Biochemist: The target is a BLUF domain-containing protein from an unclassified Brevundimonas. The site mixes greasy helical side chains with charged ones and proline-rich loops, so a binder must cover hydrocarbon without stranding polar groups.

The target sequence is: MYRLIYVSDARGAAGANLFVLADILGASERNNRRDRLSGVLVQHDGRFLQQLEGARVDLDRLMGRLRVDPRHGDIRVLHDAPIAARTMHWPMAHPPLTPALKAFMIAPDPAIGAARVPEMLREAAAALPAAA

The starting design, an 81-residue helical minibinder, is: MSKKEKIVEILFKIAYLIFLYFRNLAKYYHKKDRELAYYYNNRGLFFFFDFARLLYKKFKDDEELYKALEKFFKKYYKKIR

In silico complex, binder last:
């Protein structure tokens, strides 16, 4: 079982296109469910940040697809290492942005990615909107 | 507002009401069962994204409908975050 964290630049017409985001989220949920991957994706400041958990072969196959996907550019792997057990249980999640996530995504620092990104994403997932 | 724009607005209002149903389930389970709360929150979000994506595929070739989709998806995306 491995955890992979990457940052990429969003590519597409006219900046942040929500239909591209919706398409990426839908395709990722279906592909990750098929491949028994767990994922969390956030988007801010023209960038994607994703954390993935799954088997080595399935993560390698996913990354091969992402590197040729015109919707992703300049993929930078911040962390790729074994983990003892899965900590995320959904094929894809899209939590709200926290101030910590926004700050990290404006200037992603690879030196803190492995330690801080899992914590920031866990905190964002725990912060369900209080009211609608 | 044109007839096409009004139709798109109504469709997003309906989708948003369905999203709120799931969000209220998530809020109910927030302190009772955290995994179930995440499940319902994701059901609402991915329902809304799938709805918007299907409308895009259906209406993308009509400029007026596409502009309305862009406007209202952006508006409601801020509400569902």
């Amino acid at each position: 079982m491995y955890r992979l964290i990457y940052v990429s630049d969003a590519r597409g017409a006219a900046g942040a296109n929500l239909f591209v985001l919706a398409d990426i989220l839908g395709a990722s949920e279906r592909n990750n469910r098929r491949d028994r991957l767990s994922g969390v994706l956030v988007q801010h400041d023209g960038r994607f940040l994703q954390q993935l958990e799954g088997a080595r072969v399935d993560l390698d196959r996913l990354m091969g697809r992402l590197r040729v996907d015109p919707r992703h550019g300049d993929i930078r792997v911040l962390h790729d290492a074994p983990i003892a057990a899965r900590t995320m249980h959904w094929p894809m999640a899209h939590p709200p942005l926290t101030p910590a996530l926004k700050a990290f995504m404006i200037a992603p620092d690879p030196a803190i990615g492995a330690a801080r990104v899992p914590e920031m994403l866990r905190e964002a997932a725990a912060a369900l909107p209080a009211a609608a | 507002m044109s007839k096409k724009e009004k139709i798109v607005e109504i469709l997003f209002k309906i989708a948003y009401l369905i999203f709120l149903y799931f969000r209220n389930l998530a809020k109910y389970y927030h302190k009772k069962d955290r995994e179930l709360a995440y499940y319902y929150n994701n059901r609402g979000l991915f329902f809304f994204f799938d709805f918007a994506r299907l409308l895009y595929k259906k209406f993308k070739d009509d400029e007026e409908l596409y502009k309305a989709l862009e406007k209202f998806f952006k508006k409601y995306y801020k509400k569902i975050r």

Structural biologist: All structures and binding effects here are computed, not measured. We compare each candidate with the running best, initially the starting design.

Biochemist: With H30W/N42M/L69Y/Y77F, is binding tightened or loosened?

Structural biologist: Greatly loosened, by prediction, with no reliable placement on the target. Originally, H30 lies against target L128 and L69 against target F19, while N42 hydrogen-bonds to the target's M92 backbone and Y77 to its H94. Methionine and phenylalanine cannot reproduce those bonds, which may contribute.

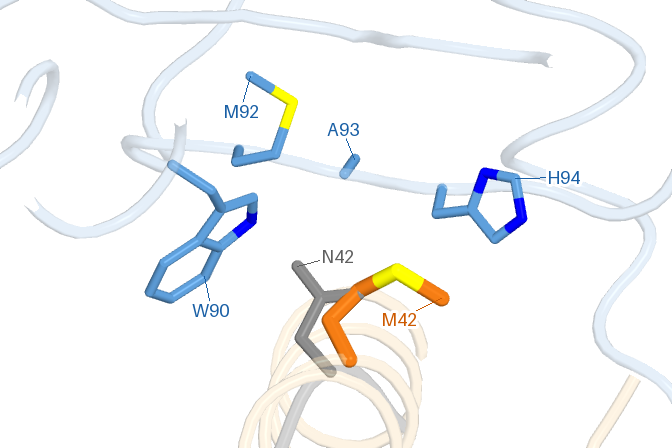
N42M beside target W90, M92, A93 and H94, with the old side chain gray, the new one orange and target residues blue. Dashes in these pictures mark polar contacts in a single prediction; the text follows the consensus of the predictions, so the two can differ.

Biochemist: Does K27I/F73Y retain less affinity than the running best?

Structural biologist: Yes, far less is predicted, and the binding geometry is uncertain. K27 only grazes the target's tail, but F73, on helix 3, nestles against target L18, F19 and A22. A hydroxyl may be unwelcome in that greasy patch, though K27I could also be responsible.

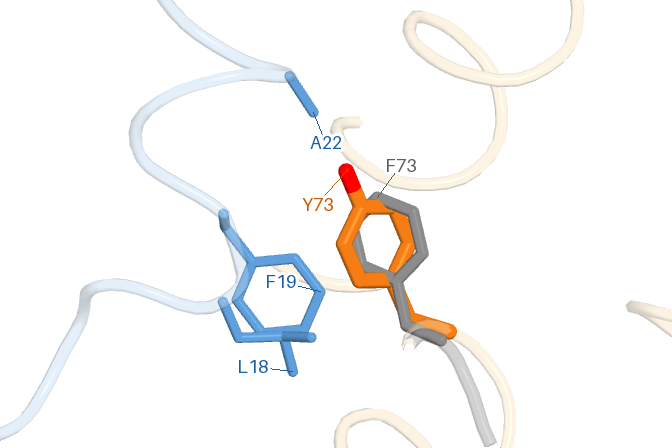
F73Y with target L18, F19 and A22.

Biochemist: Is Y38F/R81Q deleterious to binding?

Structural biologist: No, it is predicted to be advantageous, and becomes the running best. On helix 2, Y38 contacts target W90, A125 and A126; F38 keeps W90 and shifts toward A93 and L128, nonpolar surroundings that plausibly suit a plain ring. Terminal Q81 gives up the arginine's hydrogen bonds to target H94 and P95, so those appear dispensable.

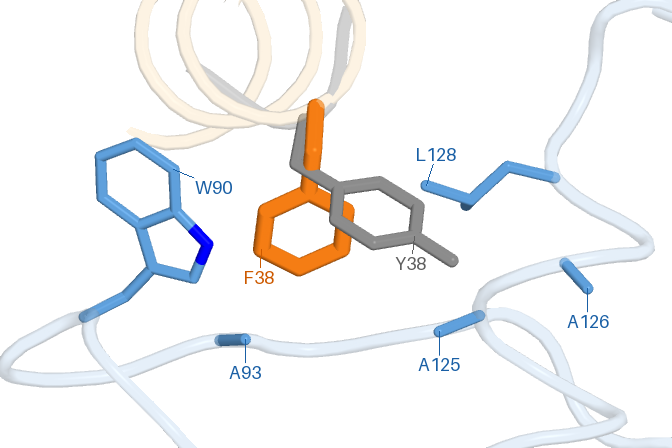
Y38F with target W90, A93, A125, A126 and L128.

Biochemist: Rank R23Q/F49I/D50G/A52D against the running best: which binds more strongly?

Structural biologist: The running best, by a wide predicted margin; the candidate has no dependable docked structure. R23 rests on target P129, and F49 on target A22, L25 and H94. Isoleucine shortens that reach, glycine may loosen helix 2, and D52 would put charge near target F19. Any of these could hurt.

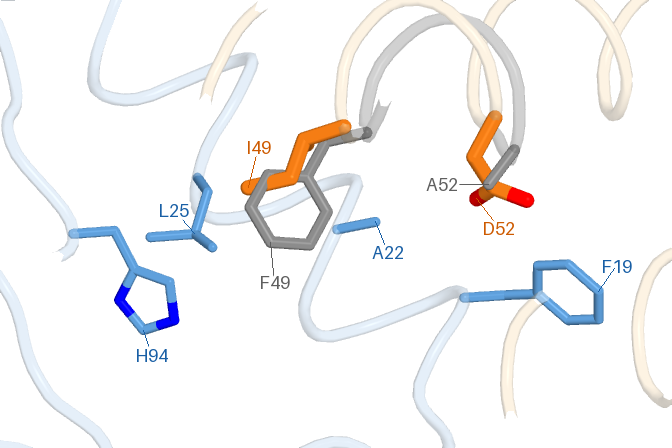
F49I and A52D with target F19, A22, L25 and H94.

Biochemist: If F38V/L45Y were the only difference, would binding remain the same?

Structural biologist: No, it is expected to fall sharply, and no convincing complex emerges. Valine may be too short to span target W90, A93 and L128 as F38 does, while tyrosine may crowd the spot where L45 meets target H94.

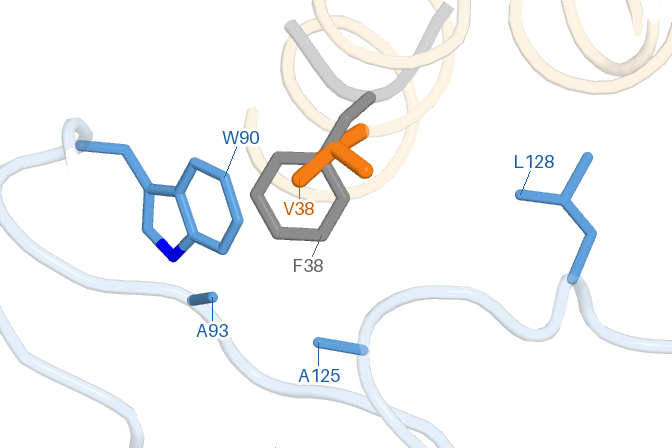
F38V with target W90, A93, A125 and L128.

Biochemist: Does E35R/F46V/R53P/L69F weaken or strengthen the association?

Structural biologist: It weakens it severely in the prediction, leaving the binder's position unresolved. F46 bridges target L25, E29 and M92, which valine would struggle to do. Proline replaces R53, beside target D23, and probably disrupts helix 2. The effects of peripheral E35R and of L69F, by target F19, cannot be separated out.

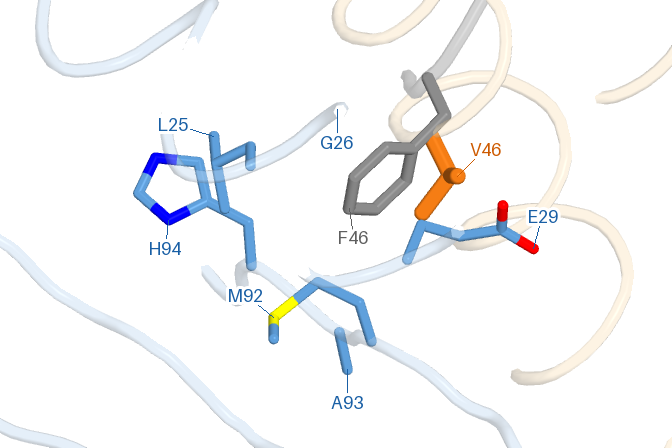
F46V with target L25, G26, E29, M92, A93 and H94.

Biochemist: With H30K/F49M, is binding tightened or loosened?

Structural biologist: Much tightened, by the look of the models, so this is the new running best. H30 has no consistent partner by now, whereas K30 lies along target L128. M49 keeps target A22 and L25 but exchanges H94 for L21, perhaps because a flexible chain fits between the leucines better than a ring. Binder N42 also gains a hydrogen bond to the target's H94 backbone. Either mutation could drive the gain.

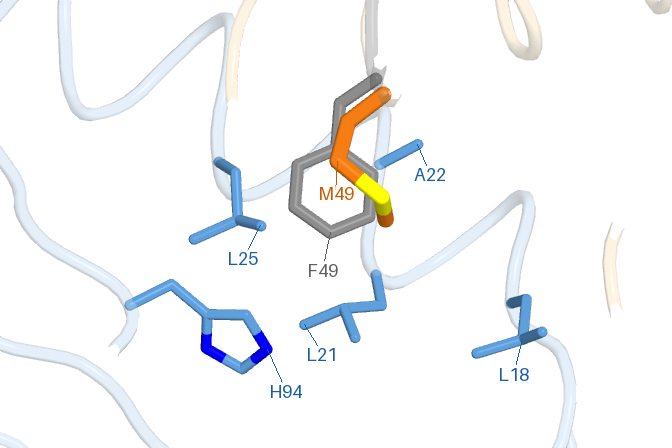
F49M with target L18, L21, A22, L25 and H94.

Biochemist: Does E35R/A52V retain less affinity than the running best?

Structural biologist: Yes, much less, as computed. Residue 35 only skims target H89 before and after. V52 presses on target F19, which alanine scarcely reaches, but N42 loses its bond to target H94 and K30 leaves target L128. The extra bulk may nudge the binder out of register.

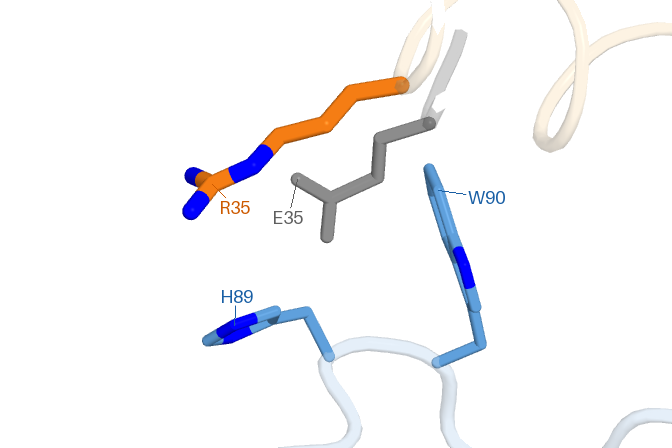
E35R with target H89 and W90.

Biochemist: Is L69W/E70M deleterious to binding?

Structural biologist: Yes, strongly so in the prediction. W69 adds target L18 to the leucine's F19 contact, and residue 70 remains marginal. Binder D50 gains a salt bridge to target R30, yet N42 loses its hold on target A93 and H94, and K30 on L128. A large ring at one end may displace the other.

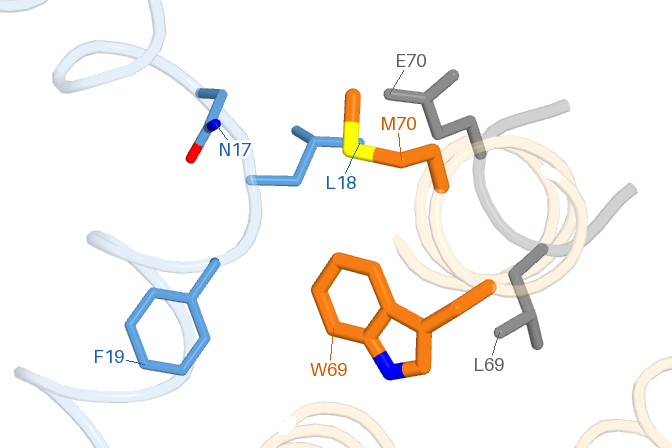
L69W and E70M with target N17, L18 and F19.

Biochemist: Rank R53N/Y56N against the running best: which binds more strongly?

Structural biologist: Neither; they look equivalent in the models, so the running best stays. N53 hydrogen-bonds to target D23 and removes a positive charge near target R30, while N56 still touches target F19. Binder K57 gains a salt bridge to D23, but N42 loses its H94 bond. Gains and losses may cancel.

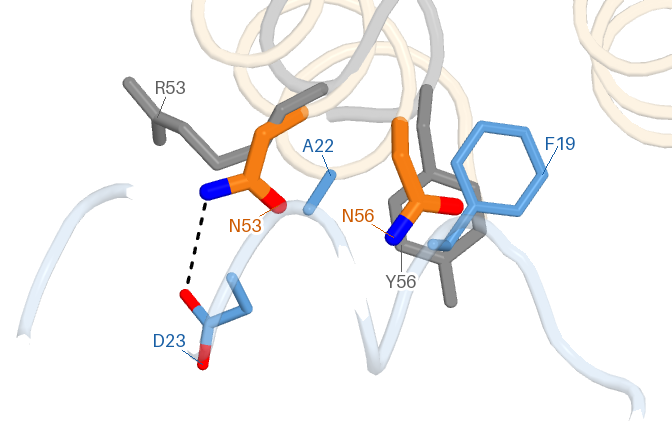
R53N and Y56N with target F19, A22 and D23.

Biochemist: If N41A/L45W were the only difference, would binding remain the same?

Structural biologist: No, a large decrease is predicted. A41 largely lets go of target L128. W45 reaches target L25 as well as H94, but binder M49 loses target L21, and K27 and K30 lose the target's tail. As with tyrosine, a large ring at 45 may be too much.

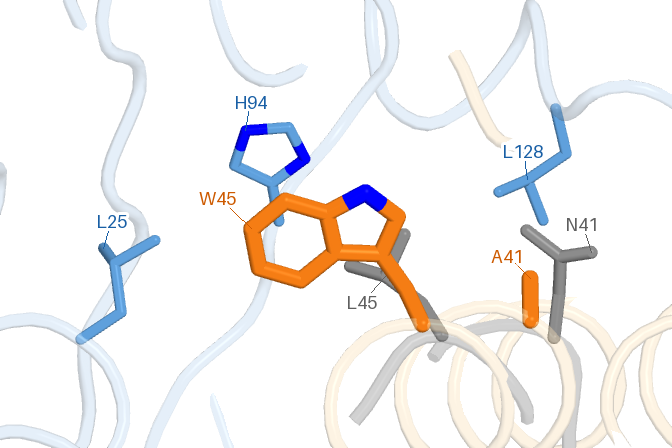
L45W and N41A with target L25, H94 and L128.

Biochemist: Does F38Y/Q81W weaken or strengthen the association?

Structural biologist: It is predicted to weaken it. Y38 keeps target A125 but loses W90 and A93. W81 engages target H94 and P96, which glutamine only brushes, while binder L45 and N42 lose their H94 contacts. This again suggests that the hydroxyl at 38 is unhelpful, though position 81 changes in both comparisons.

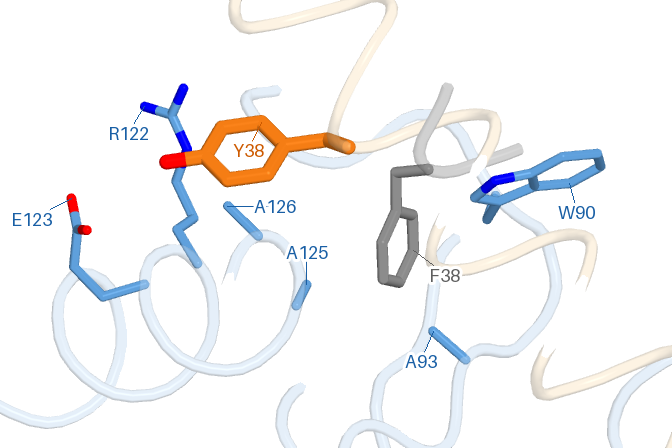
F38Y with target W90, A93, R122, E123, A125 and A126.

Biochemist: With N42L/Q81F, is binding tightened or loosened?

Structural biologist: Loosened considerably, by prediction. L42 touches target W90 and A93 but cannot make the asparagine's hydrogen bonds to the M92 and H94 backbone. F81 settles against target H94 and P96, while K27 and K30 lose the target's tail. I suspect that added grease does not repay leaving backbone groups unpaired.

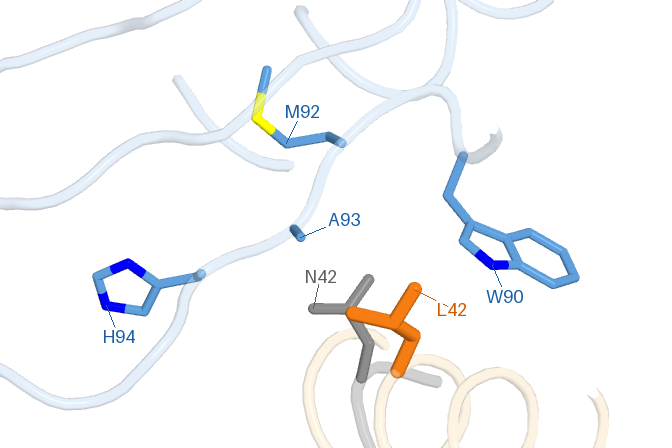
N42L with target W90, M92, A93 and H94.

Biochemist: Does K27D/N41F/L45V/I80T retain less affinity than the running best?

Structural biologist: No, it is predicted to hold more, and becomes the running best. F41 keeps target L128 and adds P96, both good partners for a ring. The smaller V45 still meets target H94, D27 withdraws from target A131, and residue 80 has no lasting contact either way. Binder R23 also gains a hydrogen bond to the target's P129 backbone. F41 is an attractive explanation, but is not isolated.

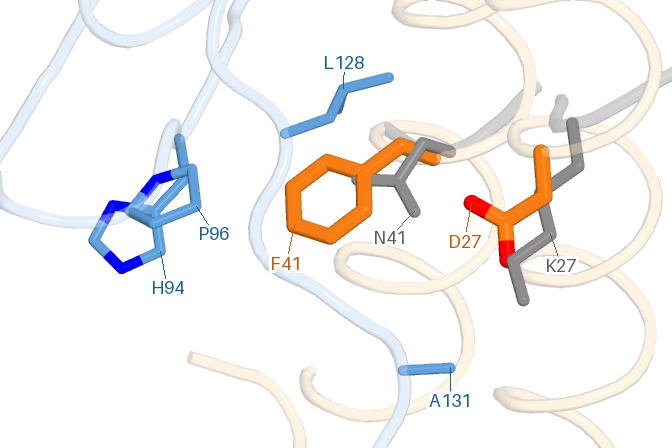
N41F and K27D with target H94, P96, L128 and A131.

Biochemist: Is E35D/F41S deleterious to binding?

Structural biologist: Yes, the models find it deleterious. D35 merely grazes target W90, where glutamate has no regular partner. S41 loses target P96 and hardly reaches L128, while binder R34 and F38 lose target A126 and P95, respectively. That fits a need for nonpolar bulk at 41.

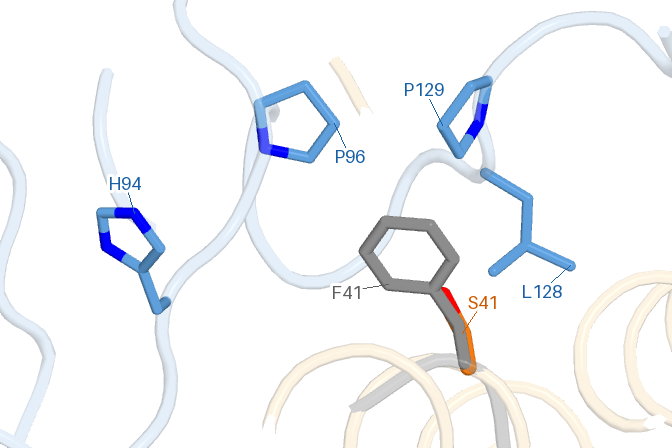
F41S with target H94, P96, L128 and P129.

Biochemist: Rank Y16P/E35G against the running best: which binds more strongly?

Structural biologist: The running best is predicted to be far stronger. Contacts do not explain this: Y16 just brushes target A132, and E35, P16 and G35 have no stable partner. Proline in helix 1 and glycine in helix 2 may instead destabilize the binder's fold.

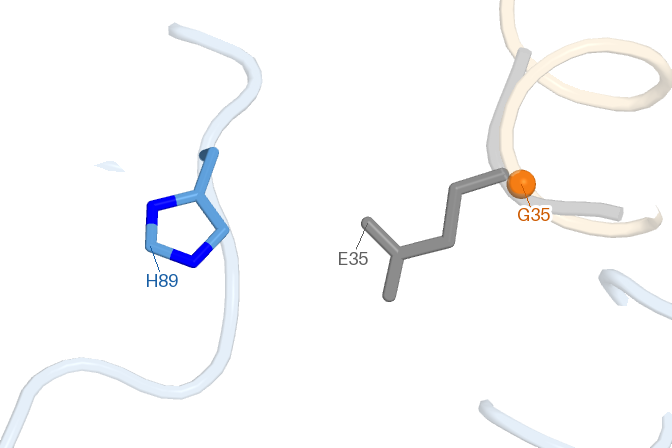
E35G with target H89.

Biochemist: If N42T/M49L were the only difference, would binding remain the same?

Structural biologist: No, a steep drop is predicted, with no trustworthy arrangement of the complex. Threonine is polar but may not reach the target's M92 and H94 backbone as N42 does. Branched leucine may fit less well than M49 among target L21, A22 and L25.

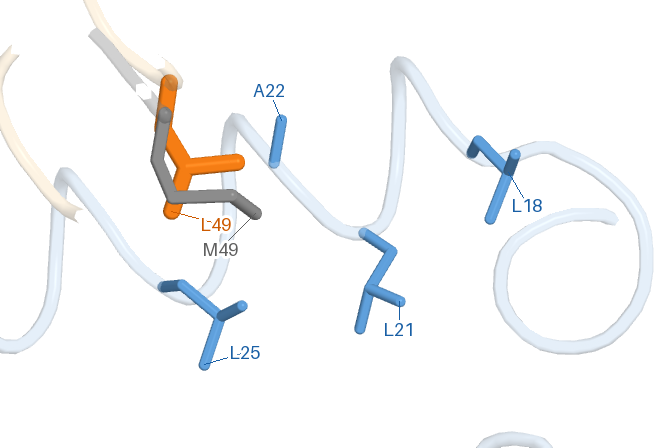
M49L with target L18, L21, A22 and L25.

Biochemist: Which design is best overall?

Structural biologist: The one carrying K27D/H30K/Y38F/N41F/L45V/F49M/I80T/R81Q. It has a confidently modelled interface and is predicted to bind far better than the starting design.

Its sequence is: MSKKEKIVEILFKIAYLIFLYFRNLADYYKKKDRELAFYYFNRGVFFFMDFARLLYKKFKDDEELYKALEKFFKKYYKKTQ

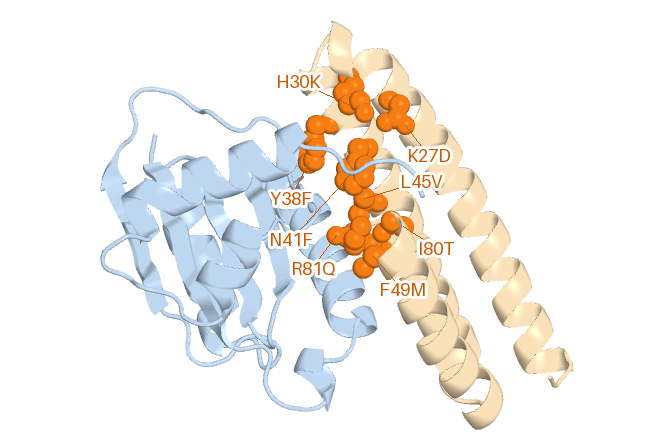
The whole final complex, with the target pale blue, the binder pale orange and side chains that differ from the start as orange spheres.

Biochemist: What does this target want from a binder?

Structural biologist: The predictions favor a nonpolar helix 2 face around a polar anchor, although mutations always come in groups, so individual preferences are inferences. The anchor is N42, bonded to the target's M92 and H94 backbone. Around it sit phenylalanines: F38 against target W90, A93, P95 and A125, F41 against P96 and L128, and F46 against L25 and M92. Position 45 suits a modest aliphatic side chain beside target H94, and 49 a flexible methionine among target L21, A22 and L25.

On helix 3, L69, F73 and Y77 cover the target's L18 and F19 patch, with Y77 also hydrogen-bonding to target H94. R23 and R34 bond to the backbone of the target's tail, while 53 and 56 appear to tolerate asparagine together.

The predictions discourage replacing N42, shrinking 38, 41 or 46, putting aromatic rings at 45 or 69, and introducing proline or glycine into helices. A new local contact often brings no predicted benefit when others are lost across the interface.